Side-chain swaps in a nanobody designed against a Victivallis C_GCAxxG_C_C family protein

The target was a C_GCAxxG_C_C family protein from Victivallis, possibly a single domain of it. Its site combined a helical surface with neighboring loops, and the binder was a 112-residue nanobody (VHH). All structures were computer models, and every outcome was a prediction drawn from them rather than a measurement.

Target sequence: MKQASDFFHAEDNLNCAQSVLKYFDAPAAQIAEFKAFGGGRAPEGLCGALYAAKALLGDDRKFAELCSEFAARTEGALTCKELKGEVKFPCPACVNLAATLVEKYKEK

Starting nanobody: EVQLVESGGGLVQAGGSLRLSCVASGITFNTFLSAWYRQPPGNERDWVATILGNLTLYADSVKGRFTVSRDNAKNTLYLQMNSLEPEDTATYYCWDDLNRIWGQGTLVTVSS

Here is the predicted structure of the unmutated complex.
Amino acid sequence: MKQASDFFHAEDNLNCAQSVLKYFDAPAAQIAEFKAFGGGRAPEGLCGALYAAKALLGDDRKFAELCSEFAARTEGALTCKELKGEVKFPCPACVNLAATLVEKYKEK
Amino acid sequence: EVQLVESGGGLVQAGGSLRLSCVASGITFNTFLSAWYRQPPGNERDWVATILGNLTLYADSVKGRFTVSRDNAKNTLYLQMNSLEPEDTATYYCWDDLNRIWGQGTLVTVSS
């Protein structure tokens, strides 16, 4: 079975945000739109995988809970700068963690 | 030591407004993820709003009426509450996700 990170920089050269969307079979137009949100370019420098998670959940409460749980696993880091710099939490791990949490919170 | 201190609560008539503040001392407030919760009398603490940088998230019951904001230079989190309803009566707490600490709470009572 594929992990979400299997799409990261693979055949289609997807970024973190696109990889999460692809894992959940989002519409191709949405995946293309999210090329703009990789590399720390999501609002407030947010991790692109988390920004994709926001779009997939569509629910403020679920996203707030997902972010808190993500931060618990990353020593409070939610932005690309924090994750890559101080915490050294690599992009494939961010993609897989975000995808796992989307699966968890979509079922609620 | 390390504290979050809420202020701005009080008694207000339905339809009124209040602005709550939460000041962190002893530490730098988490500049990215902060939240407000509330506990109505006799009920459990429930989520109200979260701020992630400039992104804001709201419980459905307060969306359009409440605004969360933050002044990082003042180490302060705000909650602007408009169009208050009796159902908004609760003790309001701020939450810092990084340090996983609560404030002491500030009571808001909305009368008809």

Residues were numbered sequentially along each chain, not by an antibody scheme. Initially, the nanobody's CDR1 lay against target E44, L46, C67, L78 and T79, while CDR2 reached target E44 and the helix bearing D60, F63, A64 and C67. In the framework, W47 packed on that helix, and D46 and K63 formed salt bridges with target R61 and D60, respectively. All swaps were in the nanobody, and each design was built from and compared with the best so far, termed the parent sequence.

The first design was G53I/N99R. G53 in CDR2 only grazed target E44, and N99 in CDR3 had no stable contact. Predicted binding was essentially unchanged, and the starting sequence remained the parent. I53 packed against target E44 and T79, while R99 stayed uninvolved. Binder L33 gained target S68 but F32 lost target L78, so gains and losses may have cancelled.

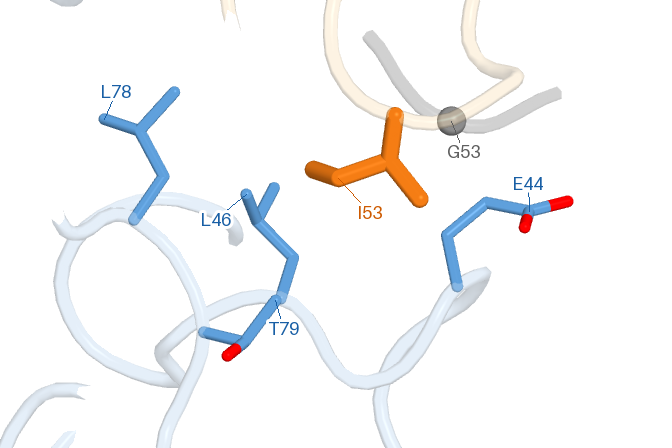
G53I near target E44, L46, L78 and T79, with the old side chain in gray, the new one in orange and target residues in blue. The close-ups each come from a single predicted structure, whose polar contacts are dashed; the text follows the consensus of the predictions, so the two can differ.

F32H/L57V/Y58K altered F32 in CDR1, which packed on target E44, L46, L78 and T79, and L57 in CDR2, which covered target D60, F63 and A64. The backbone of neighboring Y58 was hydrogen-bonded to target D60. This design was predicted to bind far worse. It could not be placed reliably, perhaps because two nonpolar contacts were disturbed at once.

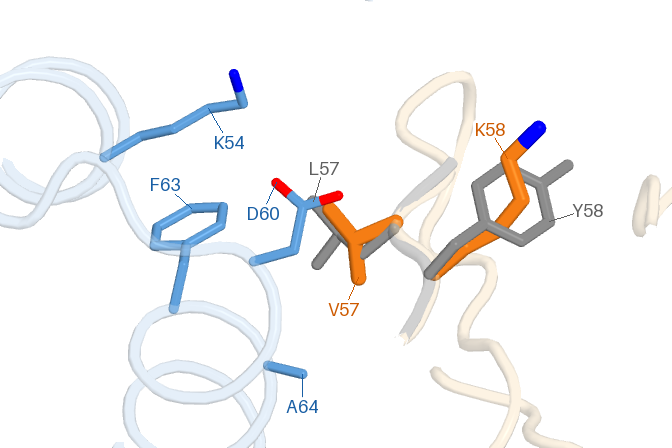
L57V and Y58K, overlaid on the parent's pose, near target D60, F63 and A64.

The same three interface residues were swapped in F32Y/L57H/Y58H. Predicted binding was much weaker, and no dependable complex emerged. A polar histidine may have been a poor cover for target F63 and A64, although the other swaps could equally have contributed.

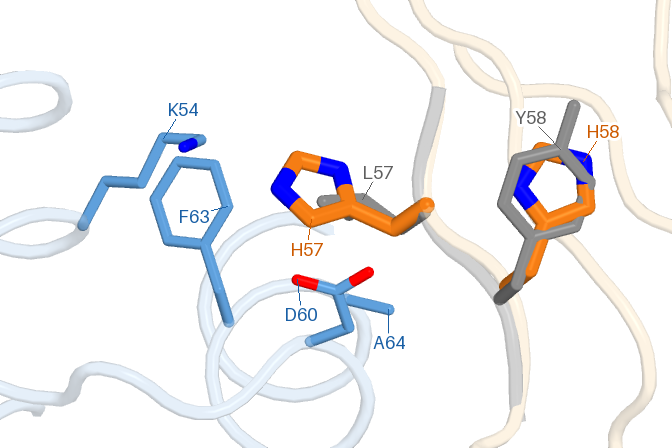
L57H and Y58H, overlaid on the parent's pose, near target D60, F63 and A64.

T56S/L57I/R100K combined a swap at the helix-facing L57 with swaps at T56 and R100, which only brushed target D60 and A72, respectively. These were expected to reduce affinity sharply, and the binding mode was uncertain. As the other two residues were peripheral, suspicion fell on I57, whose branch next to the backbone may have fitted the helix poorly.

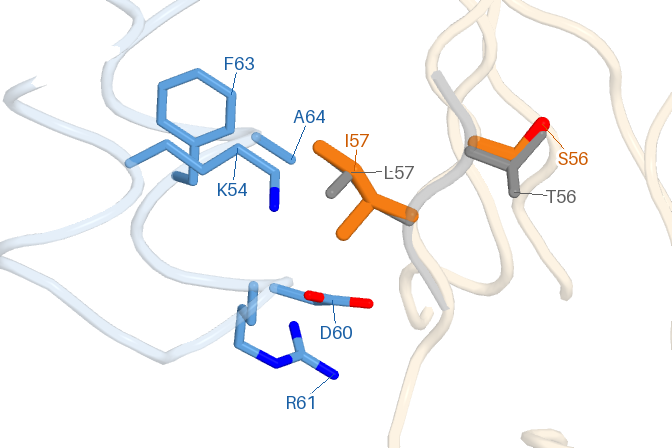
L57I and T56S, overlaid on the parent's pose, near target D60, F63 and A64.

In L55H/D97G, the original L55 in CDR2 skimmed target E44, whereas D97 in CDR3 packed against and hydrogen-bonded to target S68. The design was predicted to bind far more weakly and had no reliable pose. Glycine cannot make that side-chain bond and also loosens a loop, making D97G the likelier cause.

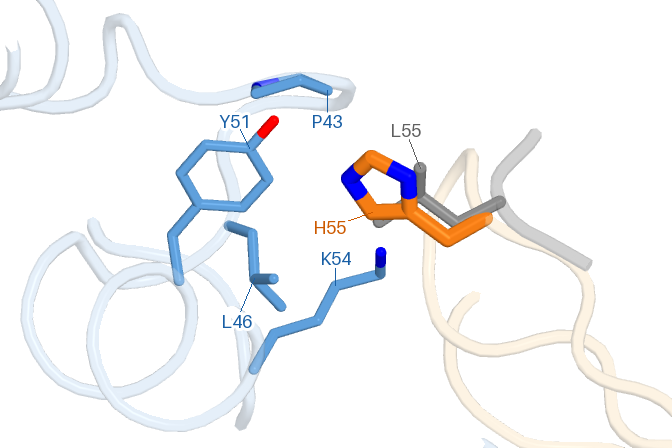
L55H, overlaid on the parent's pose, near target P43, L46, Y51 and K54.

L33W/G53S/A59E replaced L33 in CDR1, which rested on target C67 and L78, together with G53 and A59, marginal neighbors of target E44 and R61. Predicted binding was weaker. W33 touched target S68 and L78 but not C67, S53 packed on target E44, and E59 stayed peripheral. Binder F32 lost target L78 and T79, suggesting that the bulky tryptophan crowded CDR1.

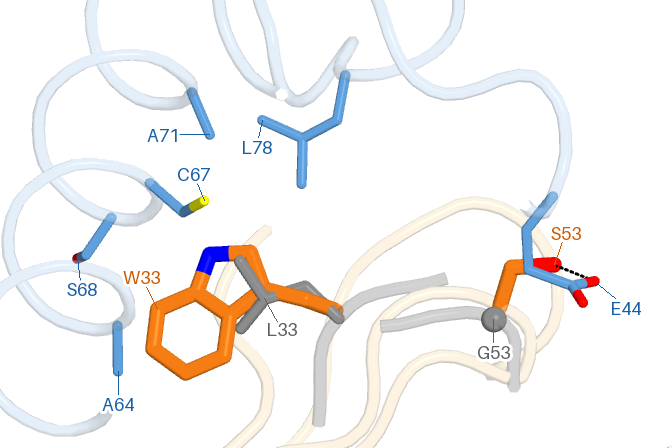
L33W and G53S near target E44, C67, S68 and L78.

F32L/T56A/L57F changed the loop-facing F32, the peripheral T56, and L57 over target F63 and A64. A large reduction in affinity was expected. All three new side chains were nonpolar, and without a trustworthy pose the loss could not be traced to any one.

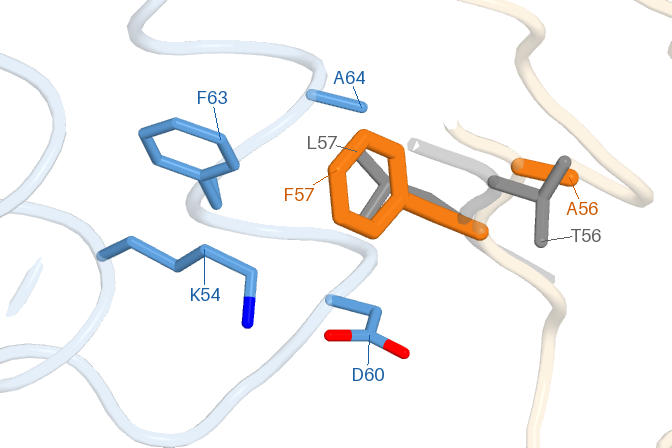
L57F and T56A near target K54, D60, F63 and A64.

F29L/F32R/G53I involved F29, which had no stable contact, F32, on target E44, L46, L78 and T79, and G53, beside target E44. This design was predicted to bind better and became the parent sequence. Neither L29 nor R32 held a stable contact, but I53 packed on target E44 and T79, binder L33 gained target S68, and binder L52 gained target L78. Since G53I had brought no benefit alongside N99R, it may have needed the room vacated by the F32 ring.

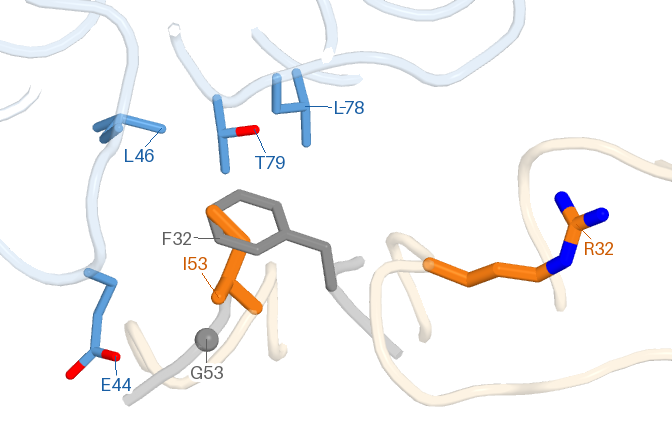
F32R and G53I near target E44, L46, L78 and T79.

T31K/L57F/L98F was built on this new parent. T31 lightly touched target E82, L57 covered target D60, F63 and A64, and L98 skimmed target E75 and G76. Predicted binding was far weaker. K31 remained marginal, F98 packed on target G76, and F57 exchanged target A64 for K54. Binder L55 gained target E44, but binder Y58 lost its backbone bond to target D60, a possible sign that this combination displaced CDR2.

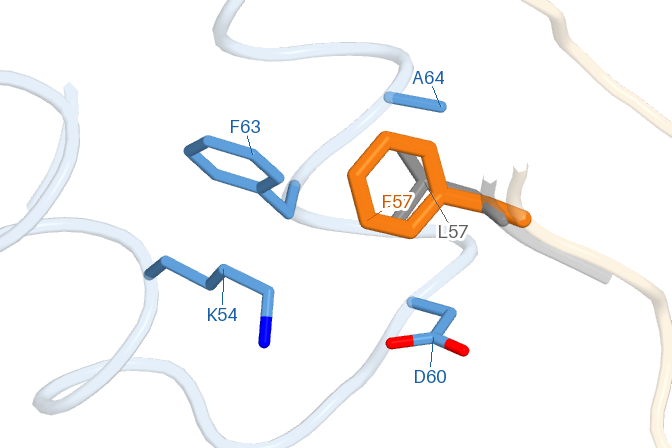
L57F near target K54, D60, F63 and A64.

I53F/L57V swapped two CDR2 packing residues, I53 on target E44 and T79 and L57 on the target helix. The design was predicted to bind much worse, with no settled orientation. Phenylalanine may have been too large for the first spot, or valine too short for the second.

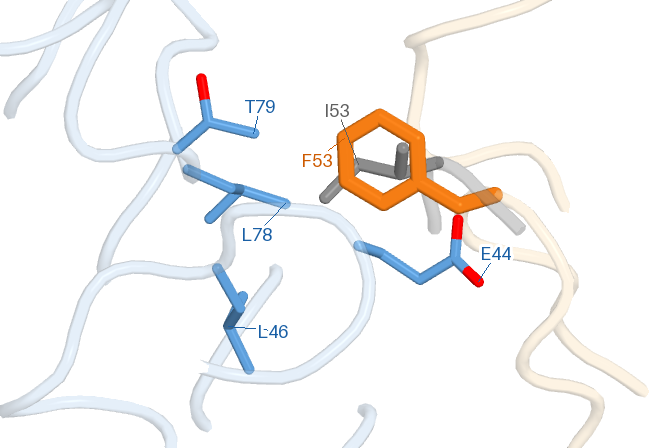
I53F near target E44, L46, L78 and T79.

L55P/L57V/D97G altered L55, by then resting on target K54, along with L57 over target F63 and D97, the partner of target S68. These swaps were expected to reduce affinity greatly, and no credible complex was obtained. L57V and D97G had both appeared in designs with this outcome, and proline may additionally have distorted CDR2.

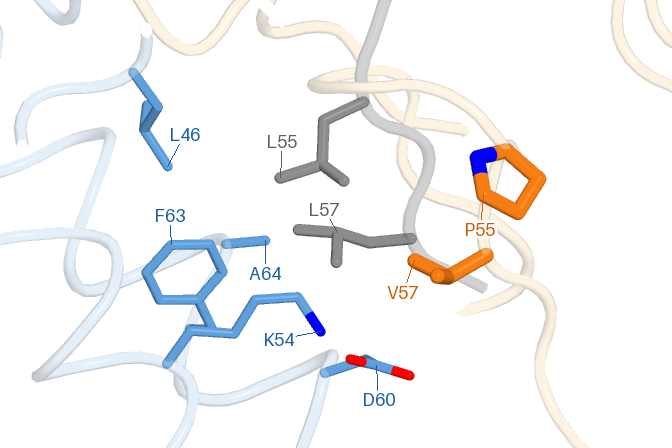
L57V and L55P near target K54, D60, F63 and A64.

In T50K/L52N/L98K, the original L52 in CDR2 packed on target C67 and L78, while T50 and L98 lay loosely beside target A64 and E75/G76. Predicted binding was far weaker, and the pose was unresolved. A polar amide and a charged lysine near this nonpolar patch would probably be costly to bury.

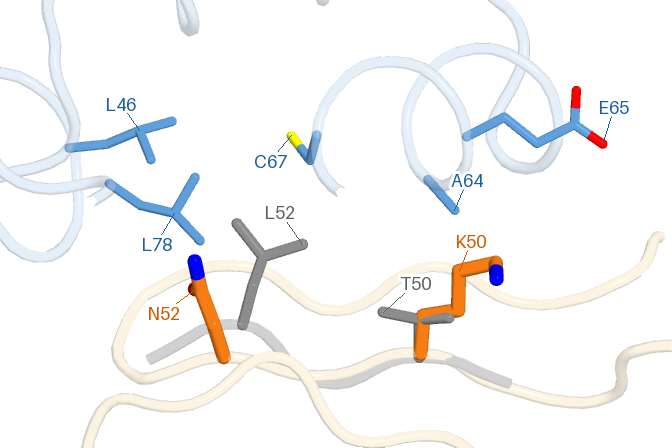
L52N and T50K, overlaid on the parent's pose, near target A64, C67 and L78.

I53S/N54Y/Y58K replaced I53, on target E44 and T79, N54, also on target E44, and Y58, bonded through its backbone to target D60. The design was predicted to bind more weakly. Y54 and K58 preserved their predecessors' contacts, but S53 hardly reached either partner, pointing to lost packing at position 53.

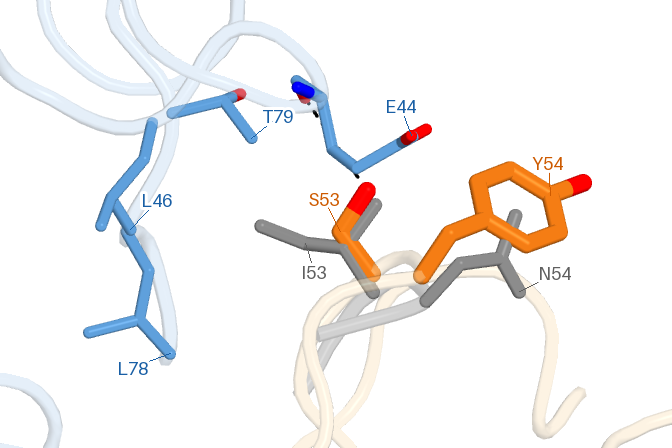
I53S and N54Y near target E44, L78 and T79.

L33E/N54K/L98F changed L33, then on target C67 and S68, N54 on target E44, and the peripheral L98. Affinity was expected to fall steeply. E33 kept only target S68, the new lysine barely met target E44 despite their opposite charges, and F98 merely brushed target E75. Binder I53 also lost target E44. A carboxylate beside the nonpolar target C67 was a plausible liability.

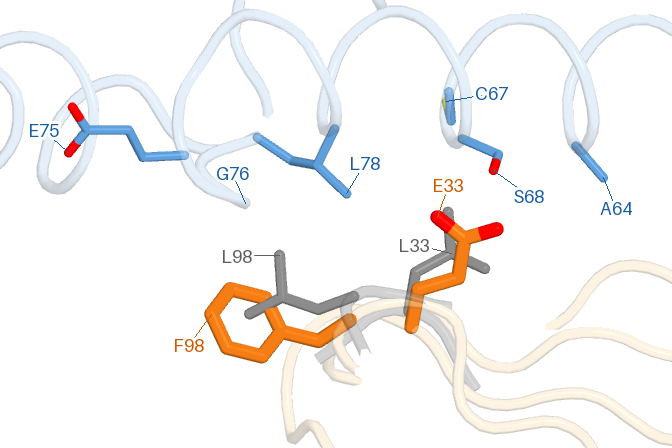
L33E and L98F near target C67, S68, E75 and G76.

I53T/L98N again altered the residue packed on target E44 and T79, together with the light contact at target E75 and G76. This design was predicted to bind worse. T53 only grazed its partners, and N98 had no lasting contact. As with serine, a smaller polar residue apparently underfilled the space occupied by isoleucine.

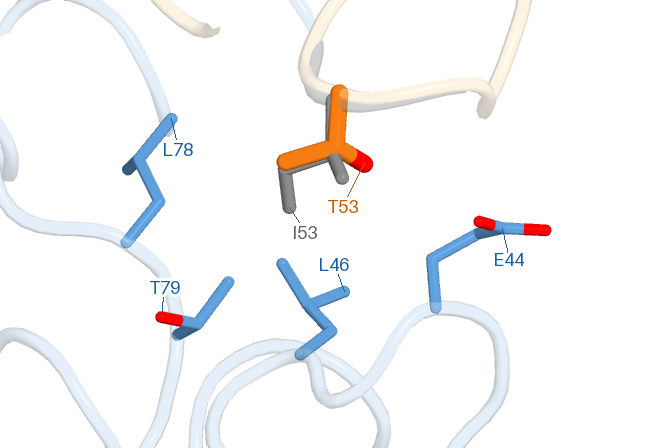
I53T near target E44, L78 and T79.

L33I/S34L/L52I involved L33, on target C67 and S68, S34, which had no stable contact, and L52, on target C67 and L78. Predicted binding was stronger, and the design became the parent sequence. I33 packed on target C67 and L78, I52 kept target C67, and L34 stayed out of the interface. Binder R32 gained target L78, while binder I53 lost target T79. The isoleucines may have fitted the patch better, or L34 may have supported them from within the nanobody; the contacts did not distinguish these possibilities.

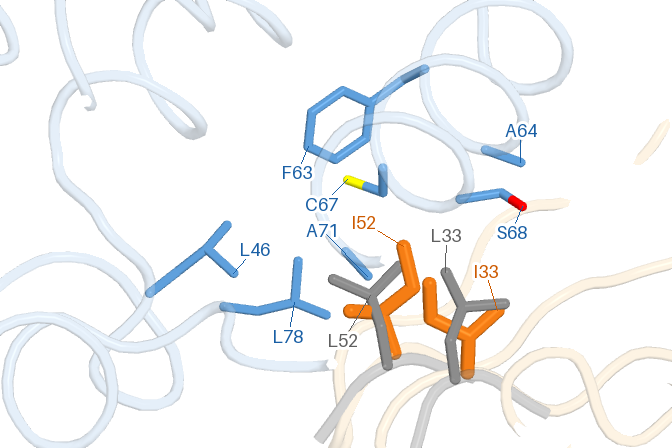
L33I and L52I near target F63, C67, S68 and L78.

I53P/D97M replaced I53, still against target E44, and D97, hydrogen-bonded to target S68. The design was predicted to bind far more weakly and could not be positioned with confidence. Proline may have strained CDR2, and methionine is a poor hydrogen-bond partner for serine.

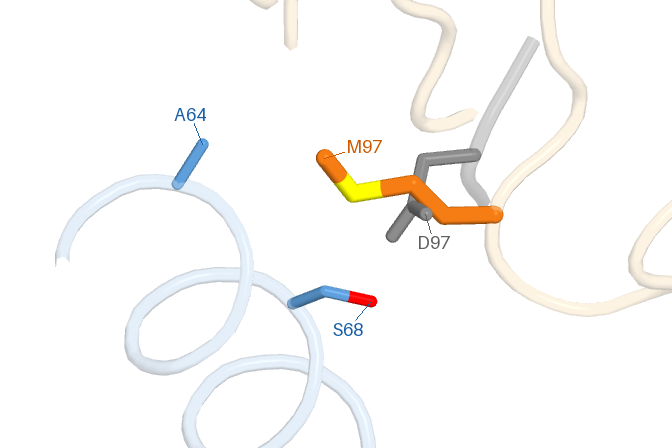
D97M near target A64 and S68.

R32N/L57F altered R32, which in this parent packed on target L78, hydrogen-bonded to the target G76 backbone and formed a salt bridge with target E82. L57 still covered target D60, F63 and A64. The pair was expected to enhance affinity and was carried forward. N32 kept all of arginine's partners, now hydrogen-bonding to E82, and F57 packed on target K54, D60 and F63. Binder I53 regained target T79, and binder L55 moved from target K54 to E44. Unlike in T31K/L57F/L98F, the Y58 backbone bond survived, so the value of F57 probably depended on the surrounding sequence.

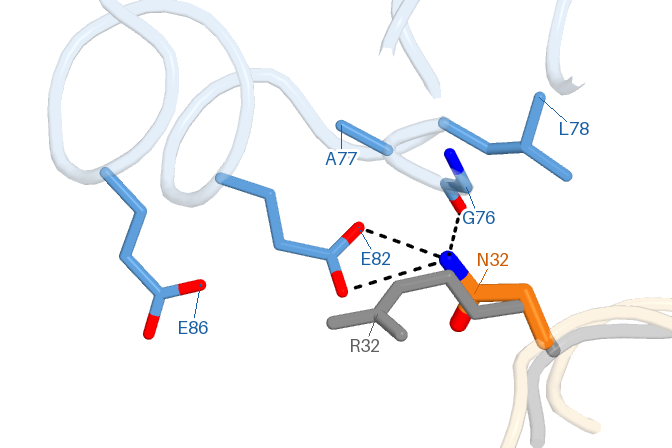
R32N near target G76, L78 and E82.

F57W/D97E enlarged both F57, on target K54, D60 and F63, and D97, on target S68. Predicted binding was much weaker, with no reliable pose, and the parent was retained. Tryptophan may have overfilled its site, or glutamate may have overshot the serine despite keeping the charge.

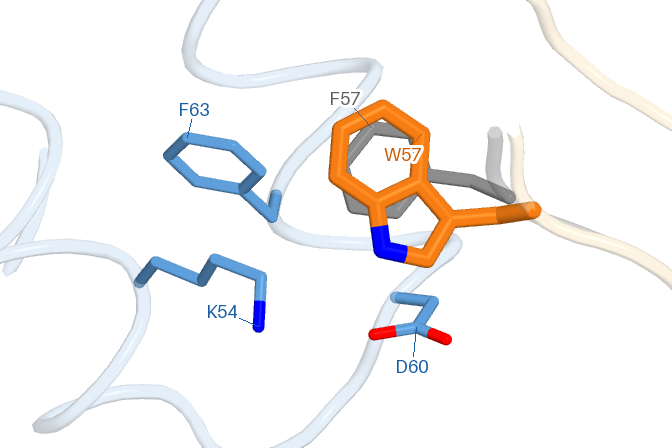
F57W near target K54, D60 and F63.

The best design overall carried F29L/F32N/L33I/S34L/L52I/G53I/L57F. It was predicted to bind far more tightly than the starting nanobody, and its interface was modeled with confidence.

Final nanobody: EVQLVESGGGLVQAGGSLRLSCVASGITLNTNILAWYRQPPGNERDWVATIIINLTFYADSVKGRFTVSRDNAKNTLYLQMNSLEPEDTATYYCWDDLNRIWGQGTLVTVSS

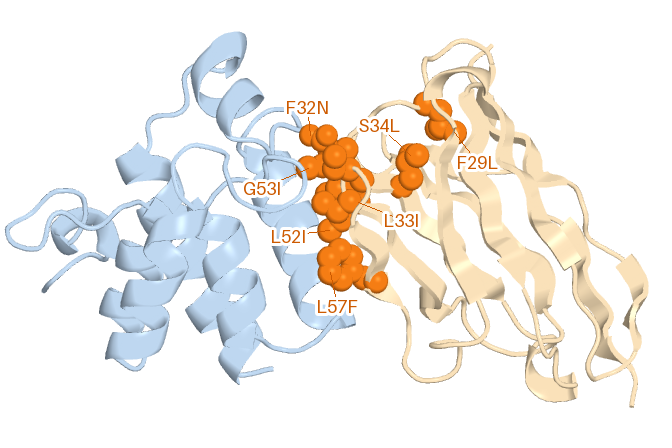
The final complex, with the target in pale blue, the nanobody in pale orange and side chains that differ from the start as orange spheres.

Because swaps always came in groups, individual preferences remained inferences. The predictions favored medium-sized aliphatic residues at binder positions 33 and 52, over the target's C67/L78 patch, and isoleucine at 53, against target E44 and T79. At 32, they favored a polar residue able to hydrogen-bond to target G76 and E82, preferably asparagine alongside F57. Position 57, over target D60 and F63, suited leucine or, in the final context, phenylalanine. The best design also retained D97 at target S68, N54 at target E44, the Y58 backbone bond to target D60, and the untested framework contacts of D46, W47 and K63 with target D60 and R61.

The predictions disfavored designs with tryptophan or glutamate at 33, asparagine at 52, or serine, threonine, phenylalanine or proline at 53. Designs with valine, isoleucine, histidine or tryptophan at 57 also fared poorly, as did all those that replaced D97 or L98.